# A Nanobody on the Nitrosopumilus Exosome Protein: Side Chains at the Interface

The target is an exosome protein from unclassified Nitrosopumilus, possibly a single domain of it.

Target sequence: MNVVLEIGTKNYLDDLLCIKKHLSHMETLVGCHASYTLSEPSSKFGWTFFKLEFKSNLQISISEKFSDTLLKYQLNDESQTFAKFMGDYFLSRGCNVKINPVN

Starting nanobody, numbered sequentially along the chain: QVQLQESGGGLVQAGGSLRLSCAGSGRTSSIFVMAWFRQAPGKEREFVSSIELGSGDTVYRDSVKGRFTIARDNAANAVYLQMNSLKPEDTAVYYCAAGDDDTFEEYWGQGTQVTVSS

Computed backbone of the complex, before any changes:
């Protein structure tokens, strides 16, 4: 099943470009291509939200590449663990977004 | 469950001031943002201002910048909207909203009427 994350931002245009750039870098790192989708934005409580859907091959490849890092999070839920990792990854690259799993 | 209660609305003449309050109760520990929206009769609800509770960062609709100020009181679990230099076009029901950091669910108050007469 595809993993879906919801991304929240105060600066949609800049953060969208940041997300796309670093997903492209991640795909190159793990050997995937065109393996995610981004939804249209929507507004909630003055922030902008959009969804990032990972195809299974991308999610699995990221999880295998970063398995040691993912184990450090010690969360009970694989979706929460992956979301936390991706949030930290984007933050480390200057994408100042909030991320939660949808499923 | 989070409950939001607005207060401070009323009738005021153009050029006047009002201070709206929004008190939150219930499971408020995961709320990361609180916001004010407004809705005039026959119009869509529109964003007015927001404050991110952790950082204190604020956002304002352009038409209220310099006239309205949003502030938080974390000890009281409350946010305020100071509205100065009020204009007839500010007449609306003002709603408090909050966003949950764990689920991104939104919560809404029942609204408070602000009427600005010329």
């Amino acid at each position: 099943m595809n993993v879906v994350l919801e991304i929240g931002t105060k600066n949609y245009l800049d953060d969208l470009l940041c997300i796309k750039k670093h997903l492209s870098h991640m795909e190159t790192l793990v050997g995937c291509h065109a393996s995610y989708t981004l939804s249209e934005p929507s507004s909630k409580f003055g922030w902008t939200f959009f969804k990032l859907e990972f195809k299974s091959n991308l999610q699995i490849s990221i999880s295998e590449k970063f398995s040691d890092t993912l184990l450090k999070y010690q969360l009970n839920d694989e979706s929460q663990t992956f979301a936390k990792f991706m949030g930290d990854y984007f933050l480390s690259r200057g994408c100042n977004v909030k991320i939660n799993p949808v499923n | 469950q989070v409950q939001l209660q607005e207060s401070g609305g009323g009738l005021v003449q153009a050029g006047g001031s009002l201070r709206l309050s929004c008190a939150g109760s219930g499971r408020t520990s995961s709320i990361f943002v609180m916001a004010w929206f407004r809705q005039a009769p026959g119009k869509e609800r529109e964003f007015v201002s927001s404050i991110e509770l952790g950082s204190g960062d604020t956002v304002y609709r352009d038409s209220v910048k310099g006239r309205f100020t949003i502030a938080r009181d974390n000890a009281a679990n409350a946010v305020y909207l100071q509205m100065n230099s009020l204009k007839p076009e500010d007449t609306a029901v003002y709603y408090c909203a909050a966003g949950d950091d764990d689920t991104f669910e939104e919560y809404w108050g029942q609204g408070t009427q602000v009427t600005v007469s010329s």

Every structure and every outcome described here was computed by a model; none was measured in an experiment.

## CDR3 and the neighbouring loops

The first step made two replacements in CDR3 of the starting nanobody, the first baseline: A98E and F104Q. The pair was predicted to be deleterious, and the baseline stayed as it was. In that baseline, the binder's A98 made only slight contact with the target's F45, while F104 lay against the target's E6, F49, K98, I99 and N100. The model found no dependable binding pose for the variant, so its new contacts cannot be read. One plausible reason is that glutamine, polar and without a ring, replaced phenylalanine's broad nonpolar surface, though A98E may have contributed.

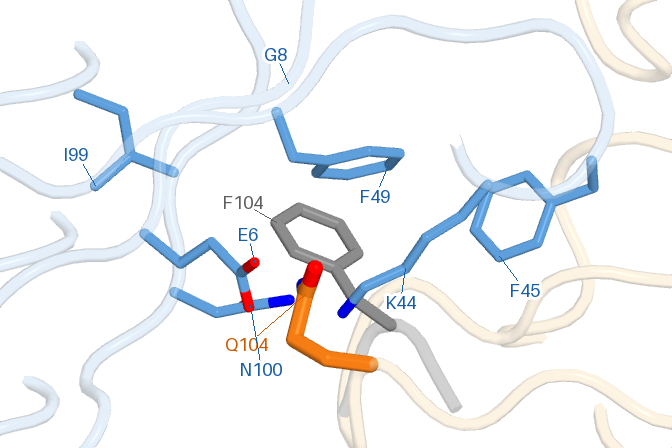
Close-up of F104Q laid onto the earlier pose, with the old side chain in gray, the new one in orange and target residues including E6, F49 and N100 in blue. Each close-up shows one of several predicted models, with close polar atoms joined by dashes; the text follows the consensus of the predictions, so the two can differ.

The second step combined F32L in CDR1 with E52M and S55W in CDR2. This variant also ranked lower than the baseline and was set aside. F32 had packed against the target's F45, W47 and K98. E52 had paired its negative charge with the target's K10 while resting on W47, and S55 had only grazed K10. Again no reliable pose emerged. Methionine carries no charge to pair with K10, which may explain part of the loss, but the three replacements cannot be separated.

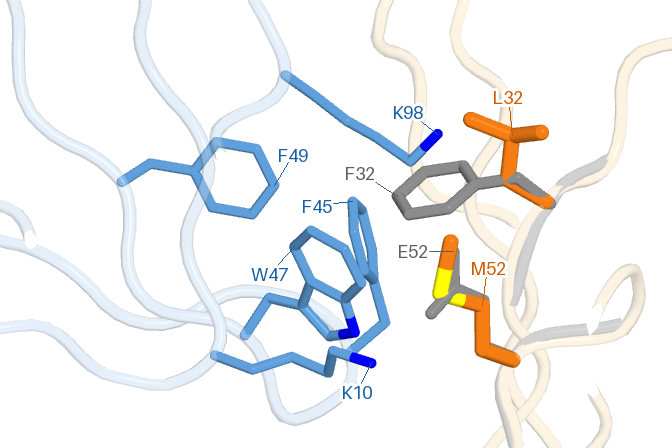
Close-up of E52M and F32L laid onto the earlier pose, with the target's K10, F45, W47 and K98 drawn.

The third step returned to CDR3 with G99L and D102H. Together they were predicted to be beneficial, and both were carried into a new baseline. G99 had barely met the target's F45; L99 packed against F45 and F49. Position 102 kept its backbone hydrogen bond to the target's N100, so that contact did not depend on the aspartate side chain. Elsewhere, the S50 side chain gained a hydrogen bond to the backbone of F45, A97 packed on F45, and E106 formed a salt bridge with K44. In exchange, F32 lost its contact with F45 and F104 its contact with I99. A likely contributor is the nonpolar side chain that leucine supplies and glycine lacks.

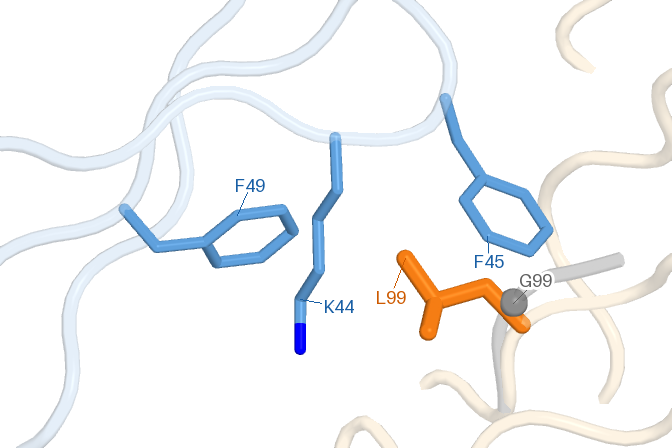
Close-up of G99L beside the target's K44, F45 and F49.

The fourth step paired E52D in CDR2 with F104Q in CDR3. The variant ranked far lower, and the baseline was kept. E52 had held its salt bridge with the target's K10 and its contact with W47; F104 had still covered E6, F49, K98 and N100. The model offered no trustworthy pose. Aspartate keeps the negative charge but is shorter, so it may reach K10 less well. F104Q had now appeared in two lower-ranked variants with different partners, which is suggestive but does not isolate it.

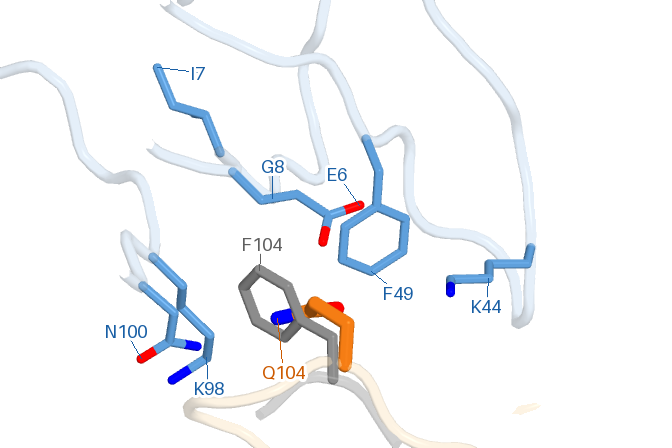
Close-up of F104Q laid onto the earlier pose, with the target's E6, F49, K98 and N100 among the residues drawn.

The fifth step placed three replacements in CDR3: A97Y, H102N and T103N. The modelled interface improved, and all three joined the baseline. Y97 packed on the target's F45, as A97 had. The backbone hydrogen bond to N100 passed from position 102 to position 103, leaving N102 only lightly in touch with N100. E52 gained a hydrogen bond to W47 and V59 packed on F45, while S50 lost its hydrogen bond to the F45 backbone, L99 its contact with F49 and E106 its contact with F45. With contacts both won and lost, the list does not clearly explain the gain or show which replacement mattered.

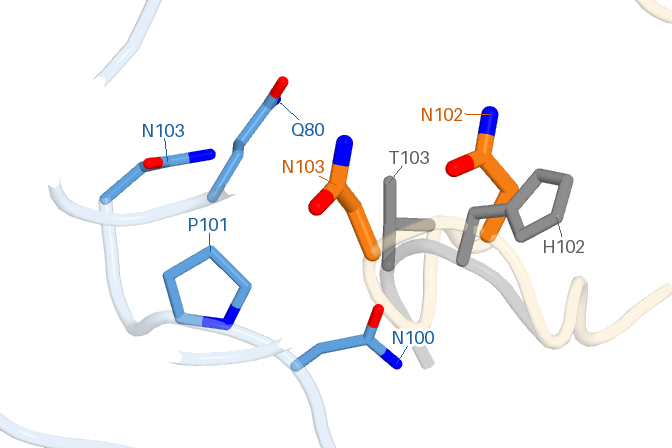
Close-up of T103N and H102N near the target's Q80, N100 and P101.

## The aromatic contacts and their surroundings

The sixth step joined F32L in CDR1 to D57Y in CDR2. It was predicted to be strongly deleterious and was not kept. F32 had packed on the target's W47 and K98, and D57 had formed a salt bridge with K10. No usable pose was obtained. Tyrosine normally carries no charge to replace aspartate's partnership with K10, while leucine gives up the ring at position 32; either change, or both, could underlie the drop.

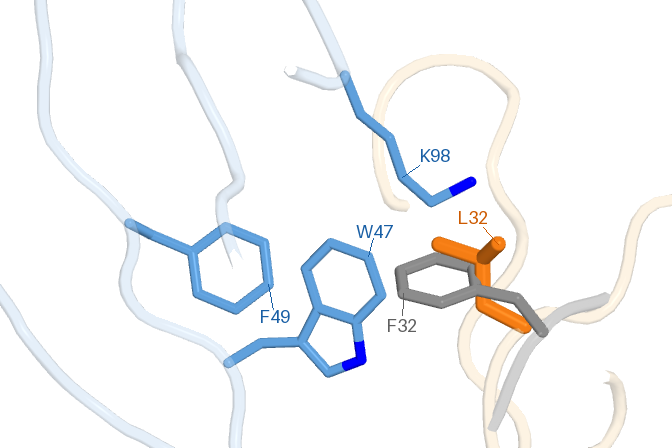
Close-up of F32L laid onto the earlier pose, with the target's W47, F49 and K98 drawn.

The seventh step introduced two tryptophans in CDR3, Y97W and F104W. The result ranked far below the baseline, which remained unchanged. Y97 had packed on the target's F45, and F104 on E6, F49, K98 and N100. Both replacements preserved aromatic character, yet the model could not place the variant with confidence. The larger tryptophan side chains may not fit the space their predecessors occupied.

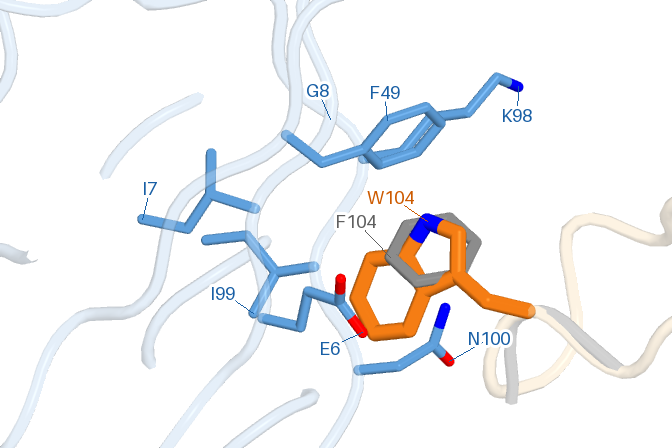
Close-up of F104W laid onto the earlier pose, with the target's E6, F49, K98 and N100 among the residues drawn.

The eighth step put tyrosines at adjacent CDR3 positions, N103Y and F104Y. The modelled interface deteriorated sharply, and neither was retained. N103 had used its backbone to hydrogen-bond with the target's N100, beside the broad F104 contact. The variant's pose was too uncertain to interpret. Tyrosine at 104 keeps the ring but adds a polar hydroxyl, which may suit this packed surface less well; the bulkier side chain at 103 could also have interfered.

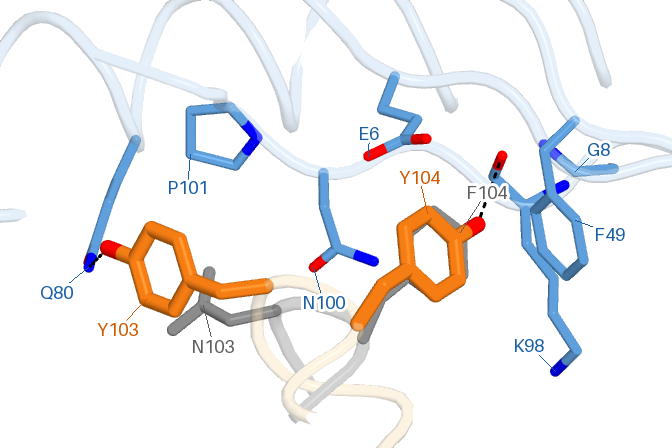
Close-up of F104Y and N103Y near the target's E6, F49, Q80 and N100.

The ninth step combined F32W in CDR1 with S50R in CDR2. It was predicted to be far worse than the baseline, which was left as it was. F32 had packed on the target's W47 and K98, and small S50 on F45. No settled arrangement was found for the replacements. Arginine is much larger than serine and brings a positive charge to a spot beside an aromatic residue, so crowding is one possible cause, as is the added bulk at position 32.

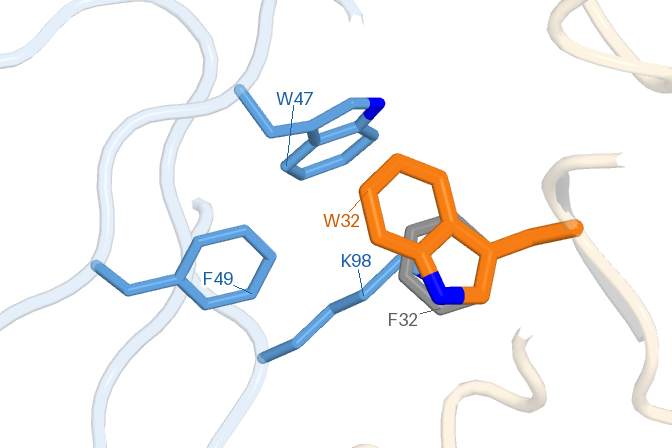
Close-up of F32W laid onto the earlier pose, with the target's W47, F49 and K98 drawn.

## Small side chains around F45 and the CDR3 tip

The tenth step made V33A in CDR1 and N103T in CDR3, the latter restoring the starting residue at that position. The pair ranked far lower and was dropped. V33 had packed on the target's F45, and the backbone of N103 had bonded to N100. The model no longer gave a clear pose. Alanine presents less nonpolar surface to F45 than valine does, which may have mattered, but the effect of N103T cannot be told apart from it.

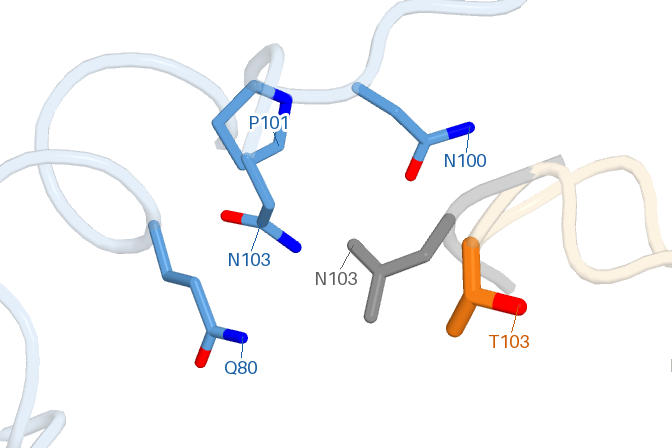
Close-up of N103T laid onto the earlier pose, with the target's Q80, N100 and P101 drawn.

The eleventh step replaced F32E in CDR1 and V59N in CDR2. This was predicted to be strongly deleterious, and the baseline stood. F32 had rested on the target's W47 and K98, and V59 on F45. The new contacts could not be determined with any confidence. Both replacements exchanged nonpolar side chains for polar ones, a poor substitute for packing against aromatic W47 and F45, and this may account for the decline.

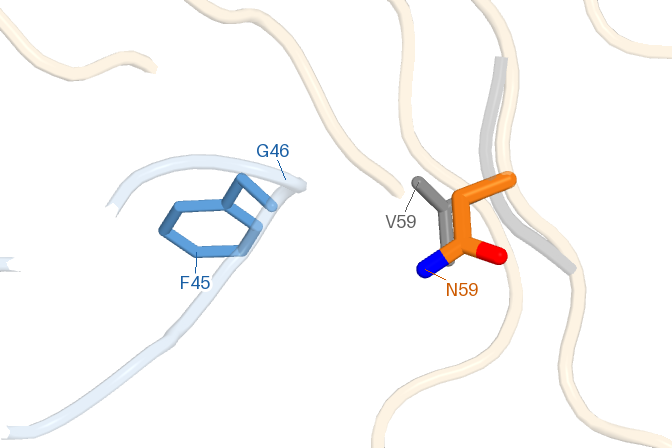
Close-up of V59N laid onto the earlier pose, with the target's F45 and G46 drawn.

The twelfth step returned to CDR3 with Y97A and L99M. The variant ranked higher, and both replacements entered the baseline. A97 still packed on the target's F45, while M99 touched K44, F45 and F49, where L99 had packed on F45 alone. F47 gained contact with G46, and the S50 side chain regained its hydrogen bond to the F45 backbone in place of its packing there. V59 moved from F45 to G46, and E52 lost its hydrogen bond to W47. Methionine's longer, flexible side chain may help it reach more of this surface, although Y97A changed at the same time.

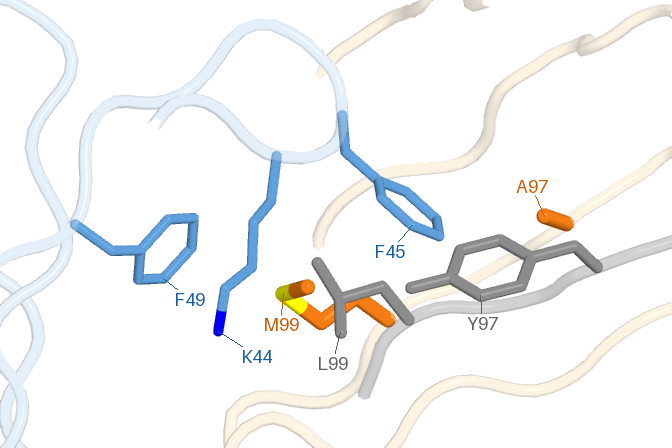
Close-up of L99M and Y97A near the target's K44, F45 and F49.

The thirteenth step altered three consecutive CDR3 residues: N102D, N103F and F104I. It ranked far below the baseline and was discarded. Here the model did give a readable pose. F103 took over packing on the target's E6, F49, K98 and N100, and its backbone hydrogen-bonded to K44. I104 was left with slight contact to K44, whereas F104 had packed on five residues. D102 stayed near N100, as N102 had. E52 switched its salt bridge from K10 to K98, D57 packed on K10, and V33 reached W47. Since F103 recovered much of the lost packing, the contacts alone do not explain so large a drop; a ring supplied from position 103 may simply not be equivalent to one at 104.

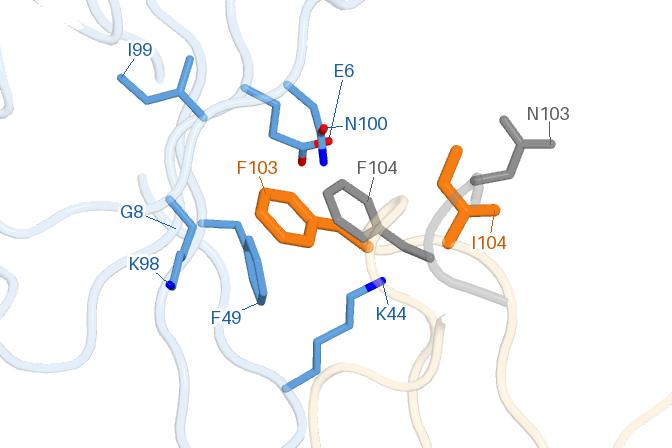
Close-up of N103F and F104I with the old binder laid onto the new pose, showing the target's E6, K44, F49 and K98 among others.

The fourteenth step joined A35N in CDR1 to A98G and F104R in CDR3. The modelled interface deteriorated badly, and the baseline was retained. A35 had packed on the target's F45, A98 had lightly touched it, and F104 had covered E6, F49, K98, I99 and N100. No convincing pose resulted. Arginine places a positive charge near the target's positively charged K98, a possible source of repulsion, but the other two replacements may share responsibility.

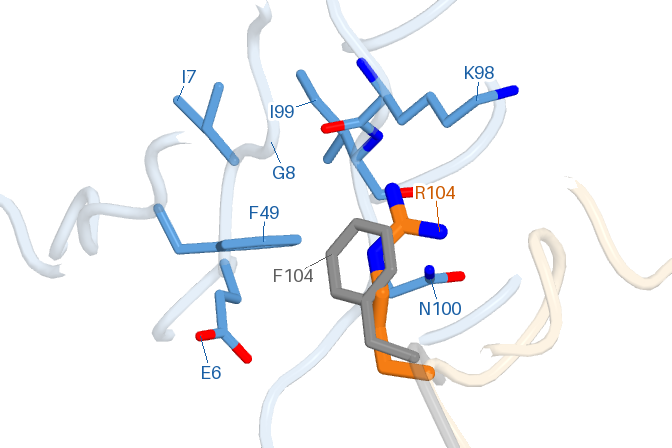
Close-up of F104R laid onto the earlier pose, with the target's E6, F49, K98 and N100 among the residues drawn.

## The outer edge and the K10 contact

The fifteenth step set two large aromatics, S55Y in CDR2 and N102W in CDR3. It was predicted to be deleterious, and neither was kept. S55 had only brushed the target's K10, and Y55 found no lasting contact. W102 gained a backbone hydrogen bond to N100, where N102 had made only slight contact. The contacts therefore do not explain the lower rank.

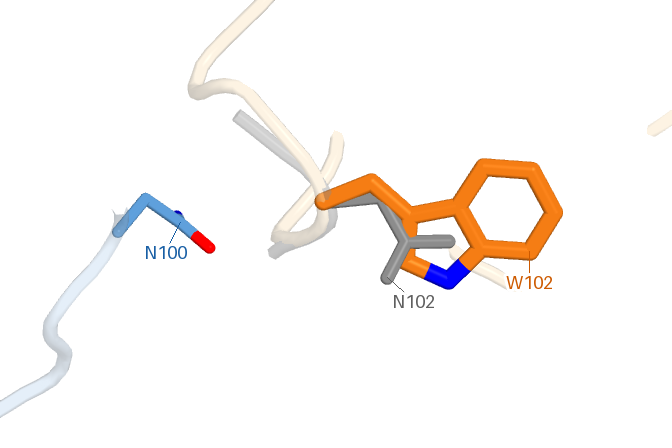
Close-up of N102W beside the target's N100.

The sixteenth step paired E52F in CDR2 with M99L in CDR3. The variant ranked far lower and was rejected. L99 kept the contacts of M99 with the target's K44, F45 and F49. F52 packed on W47 and K98, but the salt bridge between E52 and K10 was gone. The binder also shifted: D57 lost its own salt bridge with K10 and packed on W47, F32 exchanged W47 and K98 for F49, and S50 hydrogen-bonded to W47. Phenylalanine cannot offer K10 a negative charge, which probably contributed.

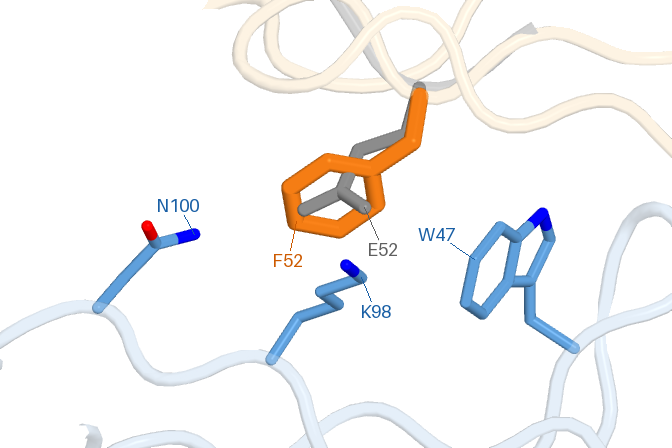
Close-up of E52F with the old binder laid onto the new pose, showing the target's W47, K98 and N100.

The seventeenth step combined A35G in CDR1, V59G in CDR2 and N103F in CDR3. It was predicted to be deleterious, and the baseline remained in place. G35 barely met the target's F45, and G59 lost the contact that V59 had made with G46. F103 packed on Q80 and P101 and formed a backbone hydrogen bond to N100. S50 packed on F45, E52 hydrogen-bonded to W47, and E106 paired with K44, but F47 lost G46, D57 lost its salt bridge with K10, and W108 lost F45. Two glycines remove nonpolar side chains from the interface, a plausible cost that the gains did not offset.

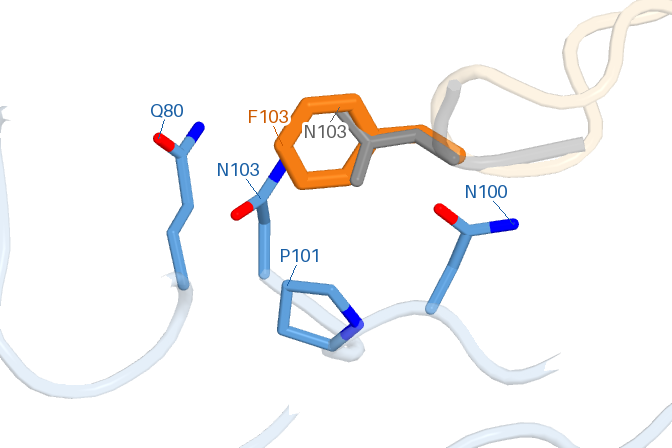
Close-up of N103F near the target's Q80, N100 and P101.

## The binding surface as a whole

The overall best design was the baseline set at the twelfth step. It differs from the starting nanobody by G99M, D102N and T103N, and is predicted to rank far higher.

Final nanobody: QVQLQESGGGLVQAGGSLRLSCAGSGRTSSIFVMAWFRQAPGKEREFVSSIELGSGDTVYRDSVKGRFTIARDNAANAVYLQMNSLKPEDTAVYYCAAMDDNNFEEYWGQGTQVTVSS

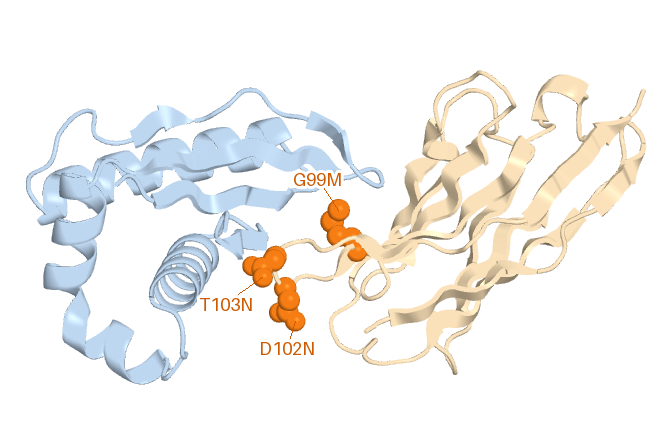
The whole final complex, with the target in pale blue, the binder in pale orange and the side chains that differ from the start as orange spheres.

The predictions favor a binder that surrounds the target's F45 with modest, mostly nonpolar side chains. V33, A35, A97 and M99 all pack there, and the S50 side chain bonds to the F45 backbone. At position 99, leucine and then methionine appeared in higher-ranked variants, each alongside another change. Position 97 accepted alanine or tyrosine in such variants, while tryptophan appeared only in a far lower-ranked one.

Phenylalanine is the favored residue at positions 32 and 104. F32 serves W47 and K98; F104 serves E6, F49, K98, I99 and N100. Every variant that replaced either one ranked lower, whether the newcomer was smaller, larger, polar or charged. None was tested alone, so this is a strong pattern rather than proof for each residue.

The target's K10 calls for negative charge, supplied by E52 and D57. Methionine, aspartate and phenylalanine at 52, and tyrosine at 57, all came in lower-ranked combinations; the aspartate result suggests that length may count as well as charge. D101 plays a similar part at K98 and adds a backbone hydrogen bond to N100.

At the CDR3 tip, asparagine at 102 and 103 is favored, though its benefit was never isolated and the contacts explain it poorly. The predictions advise against large aromatics at 55, 102 and 103, arginine at 50, and trimming V33, A35 or V59, with the caution that each was judged only in company.